Reshaping a minibinder against a Rothia terrae protein

The starting design is an 81-residue helical minibinder that lays its first helix across the strands and neighbouring loops of its target, a DUF3168 domain-containing protein from Rothia terrae. All structures and outcomes here come from computation, not measurement.

Target sequence: MNPTEFVQTVLSQAIDVPVHSQVPLQVPDTFLLHTMTANRPVANGPVTASMDTSFAISVISPSNAKAFAIAQKVTEIFEDIYEQGKEVGSSGLAYFSAEMLPLKQPNVSAVTEKLSHQYNAQYRLIIT

Starting design: SAEEERRRIIELMHQINLAIVNILRFQQDNPNPDPDDQRENAALVARFDAAMADPNATSADYQAILDELLALLAKVIEHSQ

Structure prediction before any mutation:
């Protein structure tokens, strides 16, 4: 399964909020957004289709607490797949790492309570 | 350095996505959204998609998109009041 399909499937099966690879025109209250930022075949592995990927994954919500809780679940889900040797759609993880990024607020005043918050993480996933 | 450039682009991509979300939220809640603002947002999203597909795109390209999105967000907020 291609890397974007793997991430979409893993998150959609495990987390009960909408999961998107692009900002949808009708924006949900709370949702996950994932973007592949790197994709390379494994240079000296078996001839199998292993992909060394990086994903930017955001949890976006008007609620900071909801965004944080879901961000923790995302990390736990990938960690569990990696540690338990799980398969999703005949794919698995040979490697997993996560880097949480600092939360940045937009520089827009006046109606800040209506603005959404996000928790951002960069994931490196070697998908088998 | 190439490492610093990549990190700046990822940071900008996050900020761009959040700006787009906020623009769309204000427009969803507005019974009379300004169609010029809707067209401007769609054009900026298309520029963002094009930059992501371009291996030669730089952080300056993404910063320009973000700057325009933040200006649009300010207009959308003003129009919703």
């Amino acid at each position: 399964m291609n890397p974007t399909e793997f991430v979409q499937t893993v998150l959609s099966q495990a987390i009960d909020v909408p999961v998107h690879s692009q900002v949808p025109l009708q924006v949900p209250d709370t949702f996950l957004l994932h973007t592949m930022t790197a994709n390379r075949p494994v240079a000296n592995g078996p001839v199998t289709a292993s992909m060394d990927t990086s994903f930017a994954i955001s949890v976006i919500s008007p609620s900071n607490a909801k965004a944080f809780a879901i961000a923790q679940k995302v990390t736990e889900i990938f960690e569990d797949i990696y540690e338990q040797g799980k398969e999703v759609g005949s794919s698995g993880l040979a490697y997993f790492s996560a880097e949480m990024l600092p939360l940045k607020q937009p520089n827009v005043s006046a109606v800040t309570e209506k603005l959404s918050h996000q928790y951002n993480a960069q994931y490196r996933l070697i998908i088998t | 350095s190439a490492e610093e450039e990549r990190r700046r682009i990822i940071e900008l991509m996050h900020q761009i996505n959040l700006a787009i979300v906020n623009i769309l939220r204000f427009q969803q809640d507005n019974p009379n959204p300004d169609p010029d603002d809707q067209r401007e947002n769609a054009a900026l999203v298309a520029r963002f998609d094009a930059a992501m597909a371009d291996p030669n795109a730089t952080s300056a390209d993404y910063q320009a998109i973000l700057d325009e999105l933040l200006a649009l967000l300010a207009k959308v907020i003003e129009h919703s009041q």

On the binder's first helix, H14 and V21 face the target's strands, while R25 hydrogen-bonds to two target loops. The third helix rests against target V108 and V111. This is the initial working design, and substitutions carry forward only where stated.

1. N17->V and R25->S replace an asparagine touching target V23 and L33 and an arginine bonded to target S116 and the P28 and D29 backbone. Predicted affinity falls sharply. No reliable binding arrangement emerges, possibly because serine cannot span the two loops, though either substitution could be responsible.

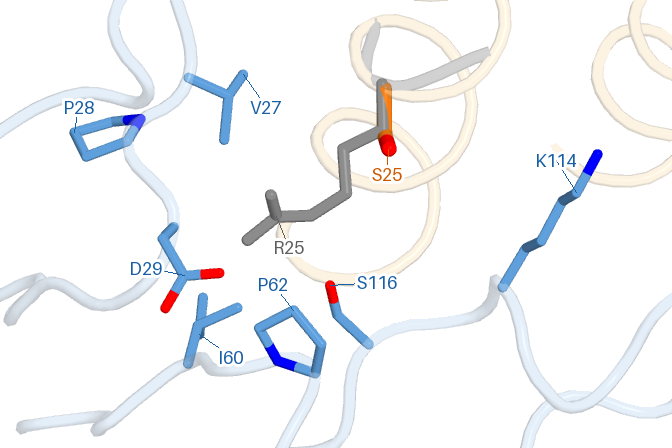
R25->S overlaid on the earlier pose near target P28, D29 and S116, with the old side chain gray, the new orange and target residues blue. Each close-up shows one of several predicted models, with close polar atoms joined by dashes; some don't hold up in repeat predictions, and the text doesn't count them.

2. E11->F puts an aromatic ring at a first-helix position with no lasting target contact. The design is a poorer predicted binder. Phenylalanine finds no partner either, while binder R25 and F26 lose contact with target P62 and K114, respectively, suggesting an indirect effect.

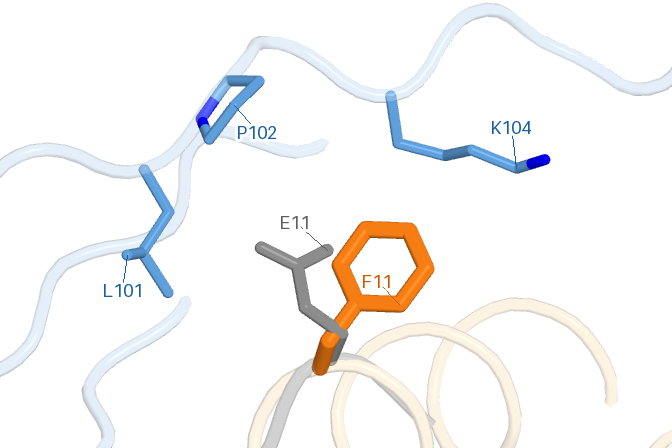
E11->F near target L101, P102 and K104.

3. I10->L, M13->R, L18->Y and L73->M change hydrophobic residues that together touch target T35, T37, V108, S116, Q118 and Q122. Predicted affinity is much lower. Binder Y18 gains hydrogen bonds to target Q105 and S116, but L10 shifts to target L101 and R13 leaves target T35. Lost packing against the strands may outweigh the new bonds.

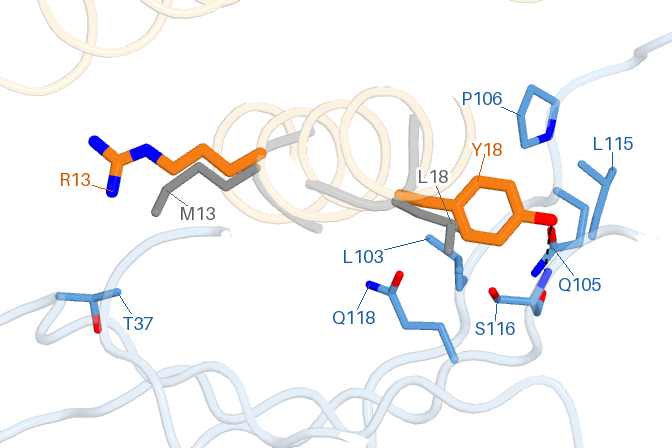
L18->Y and M13->R with target T37, Q105, S116 and Q118.

4. L18->I, I20->L, L24->F and F26->Y reshape first-helix side chains touching target V23, V27, V111, K114, S116 and Q118. The set is predicted to be harmful. The binder sits differently, with I18 against target T37 and A56 and the other three disengaged. Shape apparently matters even when hydrophobic character is largely preserved.

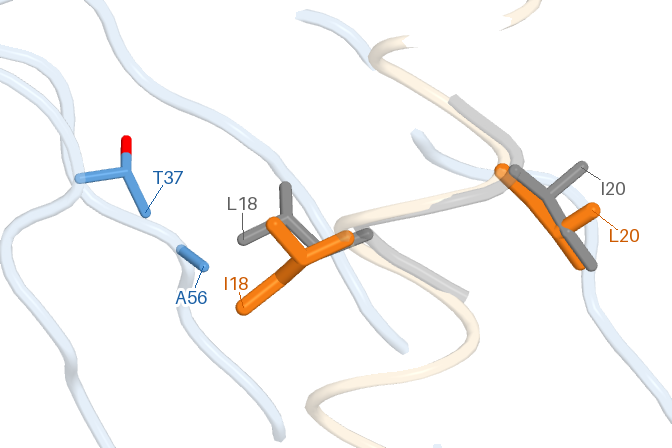
L18->I and I20->L near target T37 and A56, with the old binder superimposed.

5. N17->Q lengthens the residue beside target V23 and L33, and R25->E reverses the charge beside target D29. This is a far poorer predicted binder. Its placement is uncertain, and repulsion between the glutamate and target D29 is a plausible contributor.

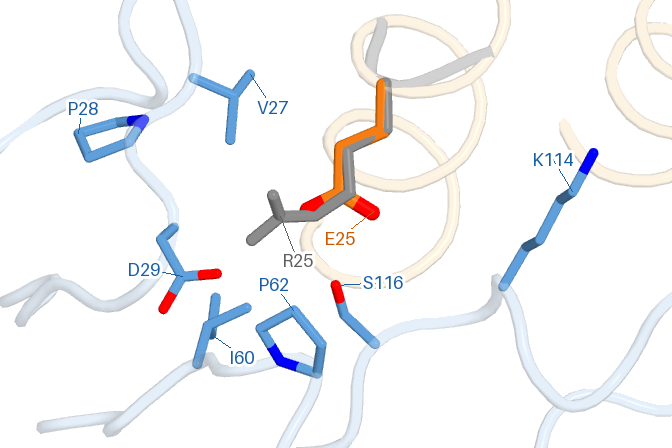
R25->E overlaid on the earlier pose near target P28, D29 and S116.

6. E11->R reverses the charge of a residue that does not steadily touch the target. Predicted affinity falls. Arginine also stays free, and binder L70 gains contact with target V108, so the contacts do not explain the result.

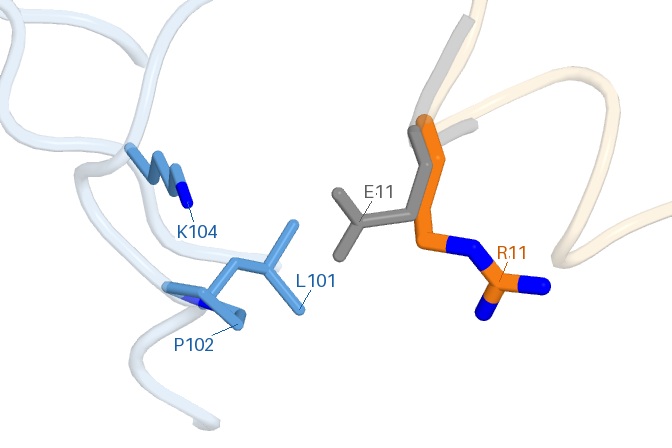
E11->R near target L101, P102 and K104.

7. E11->H, V21->E, R25->I and F26->L alter the free glutamate, the valine against target V23, F31 and I60, the loop-binding arginine and the ring against target V111 and K114. Predicted affinity is far lower. The binder cannot be placed reliably, perhaps because a charge enters a hydrophobic patch while the arginine's hydrogen bonds disappear.

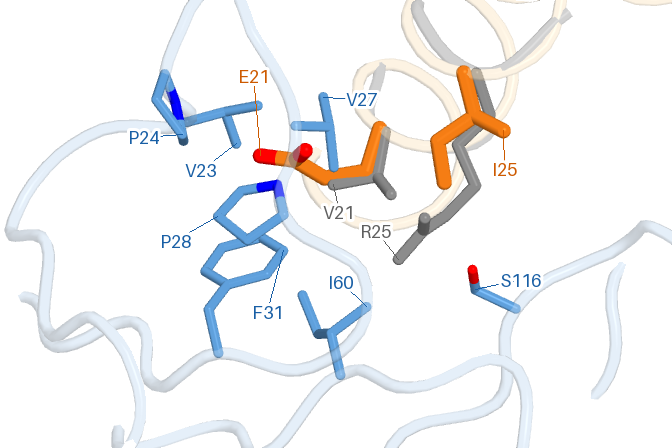
R25->I and V21->E overlaid on the earlier pose near target V23, F31, I60 and S116.

8. H14->F replaces a histidine hydrogen-bonded to target S58 and N120, and A74->E replaces an unengaged third-helix alanine. Predicted affinity rises, and this becomes the working design. Binder F14 lies against target A56, S58, L101 and N120, keeping its backbone bond to target Q118, while E74 hydrogen-bonds to target S109. The broader nonpolar contact, the new loop bonds or both may account for the gain.

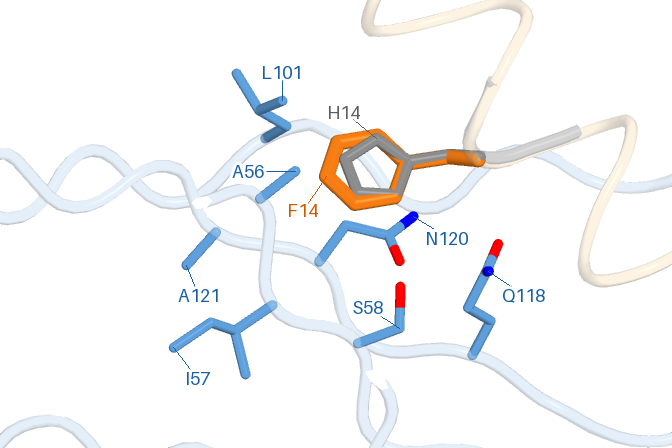
H14->F with target A56, S58, L101 and N120.

9. F14->W enlarges the ring over target A56, L24->T and I77->V shorten residues touching target V27 and A110, and R25->E replaces the loop-binding arginine. The combination is predicted to be very harmful. No dependable pose results. The charge reversal is again suspect, so tryptophan cannot be judged separately.

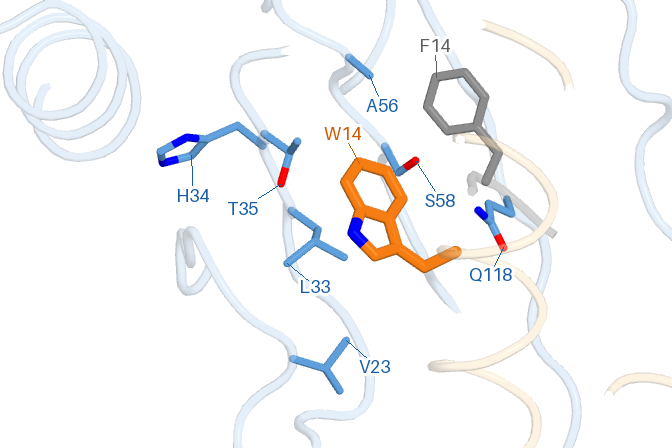
F14->W with target L33, T35, A56 and S58.

10. R7->Y removes a residue that forms a salt bridge with target E99, alongside F14->Y over the strands, R25->E beside target D29 and E74->N beside target S109. Predicted affinity falls steeply. The binding geometry is unresolved, plausibly because several polar anchors change together.

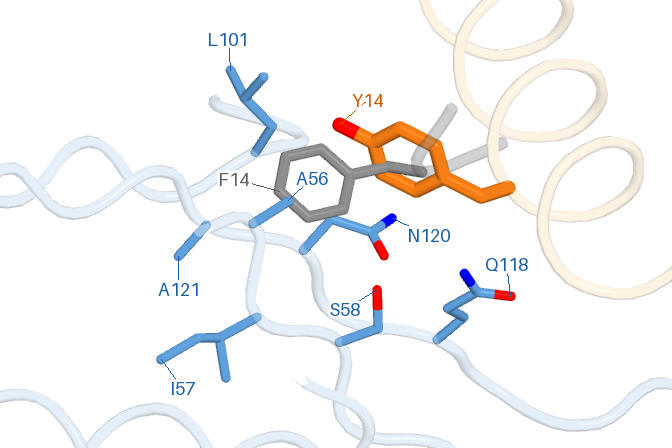
F14->Y with target A56, S58, L101 and N120.

11. F14->T, Q15->H, L24->Y and R25->E change residues touching target A56, K104, V27 and D29, respectively. The result is a much poorer predicted binder. With no trustworthy pose, the lost ring and reversed charge are only likely causes.

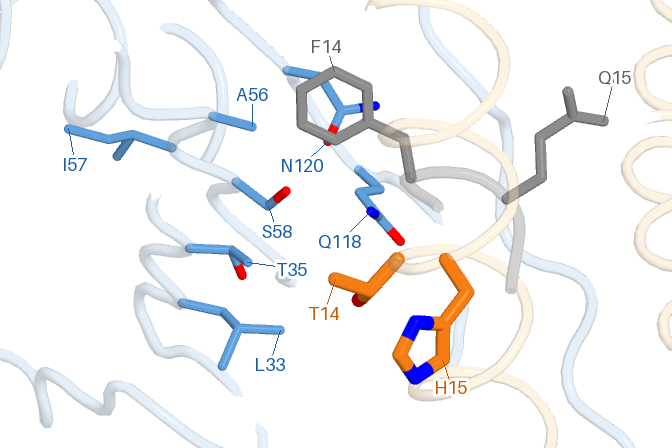
F14->T and Q15->H with target A56, S58, Q118 and N120.

12. Q15->D makes the first-helix residue touching target K104 acidic. The substitution is predicted to be helpful and joins the working design. Aspartate forms a salt bridge with that lysine, as does binder E11, while binder F14 and L18 also meet it. One added charge appears to organize a cluster of contacts.

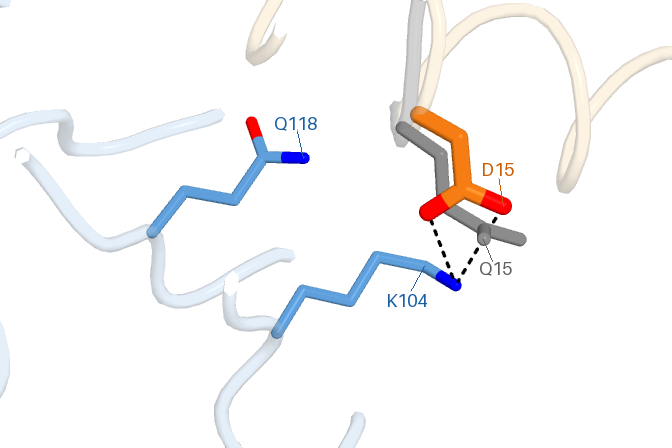
Q15->D with target K104 and Q118.

13. I10->V, D15->Y, R25->Q and F26->Y alter contacts with target T37, K104, D29 and K114, respectively. Predicted affinity is much lower. Binder Y15 bonds to the backbone of target K104, but both salt bridges to that lysine vanish, and binder Q25 and Y26 only graze the target. Weakening two polar sites together probably contributes.

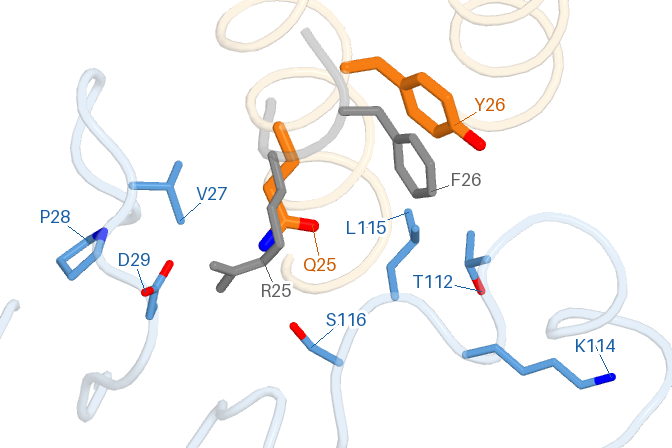
R25->Q and F26->Y with target V27, D29, L115 and S116.

14. L18->I, N22->Y, F26->L and L73->Y change residues lying along the target stretch from K104 to Q118. This design is a poorer predicted binder. Binder Y22 keeps the bond to the target S116 backbone, but I18 touches only target I60 and Q118, and E11 loses its salt bridge. A loosened cluster around target K104 may be the cost.

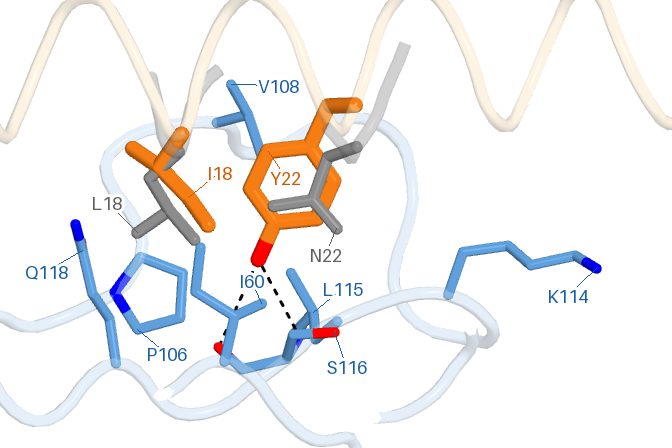
L18->I and N22->Y with target I60, V108, L115 and Q118.

15. V21->A trims the residue against target V23, F31 and I60, and F26->L trims the one against target K114 and L115. They come with N30->D in a loop and N41->V in the second helix, where neither residue holds the target. Predicted affinity is higher, and all four enter the working design. Alanine keeps valine's partners, leucine makes only glancing contact, and binder R25 trades its bonds to the target backbone for a salt bridge with target D29. Smaller neighbours may let the arginine reposition, but no substitution is isolated.

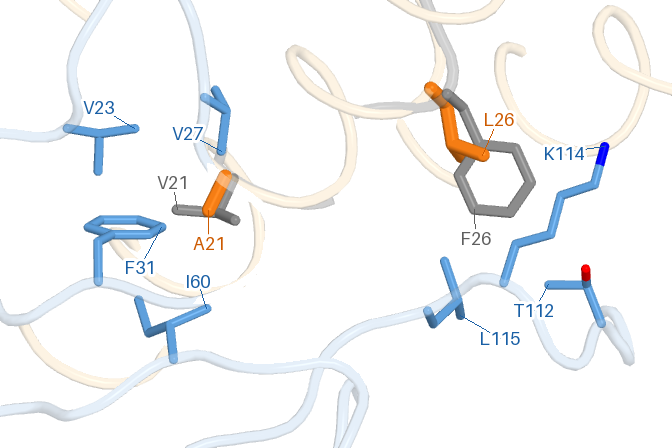
V21->A and F26->L with target V23, F31, I60, K114 and L115.

16. F14->L removes the ring touching target A56, L101, K104 and N120, while Q28->L removes an amide bonded to the target V27 backbone. Predicted affinity falls. Binder L14 no longer reaches target A56 or L101, and L28 lacks the hydrogen bond. Either loss could matter.

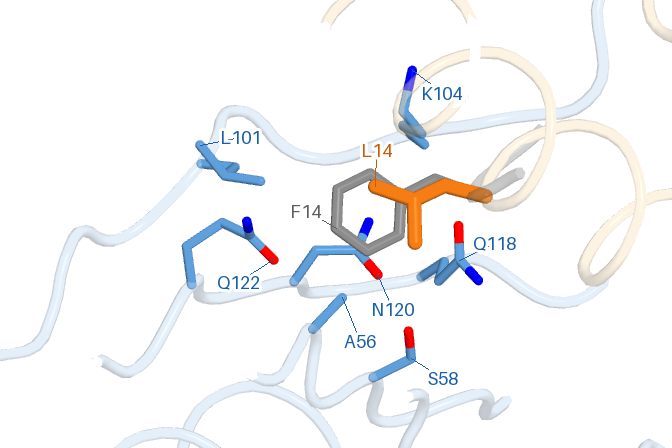
F14->L with target A56, L101, K104 and N120.

17. D15->A and E74->R replace the acids engaging target K104 and S109. The pair is predicted to be harmful. Both new side chains merely brush the target, and the loss of the lysine salt bridges and serine hydrogen bonds is the likely reason.

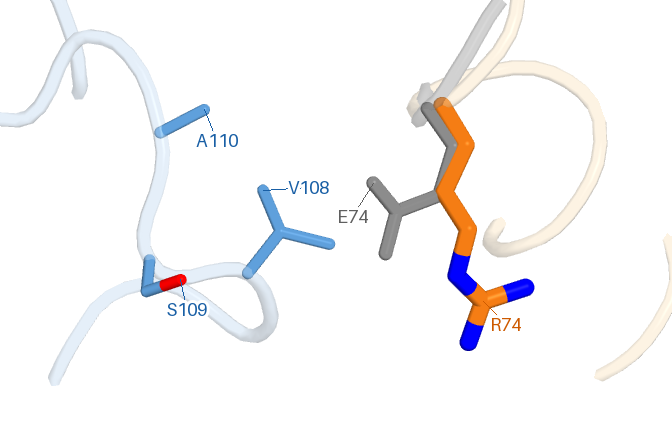
E74->R with target V108, S109 and A110.

Design 15 is the best overall and a far better predicted binder than the start. It carries H14->F, Q15->D, V21->A, F26->L, N30->D, N41->V and A74->E.

Final design: SAEEERRRIIELMFDINLAIANILRLQQDDPNPDPDDQREVAALVARFDAAMADPNATSADYQAILDELLALLEKVIEHSQ

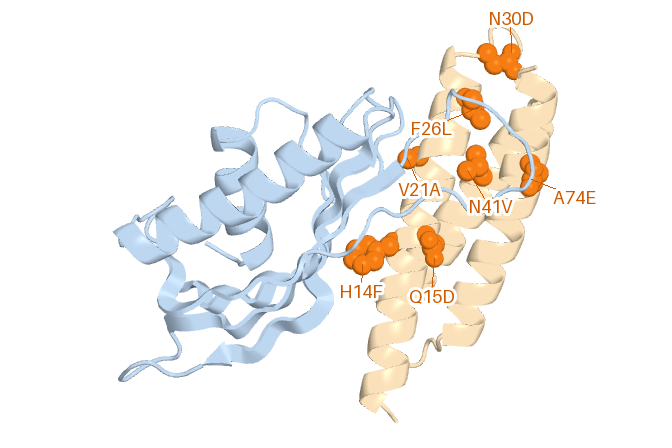
The final complex, with the target pale blue, the binder pale orange and side chains that differ from the start as orange spheres.

The predictions favor a hydrophobic helix face bordered by well-placed charges. On the binder, that means phenylalanine at 14 over target A56 and L101, leucine at 18, and a small nonpolar residue at 21 against target V23, F31 and I60. Acids at 11 and 15 pair with target K104, arginine at 25 links target D29 and S116, and glutamate at 74 bonds to target S109. Amides at 22 and 28 bond to the target backbone. Among the gains, only aspartate at 15 is demonstrated alone.

The predictions disfavor phenylalanine or arginine at binder position 11, and combinations that disturb the cluster around target K104 or put a charge at binder position 21. Every design that replaces binder R25 has much lower predicted affinity, so although each also carries other substitutions, keeping that arginine is the safer choice.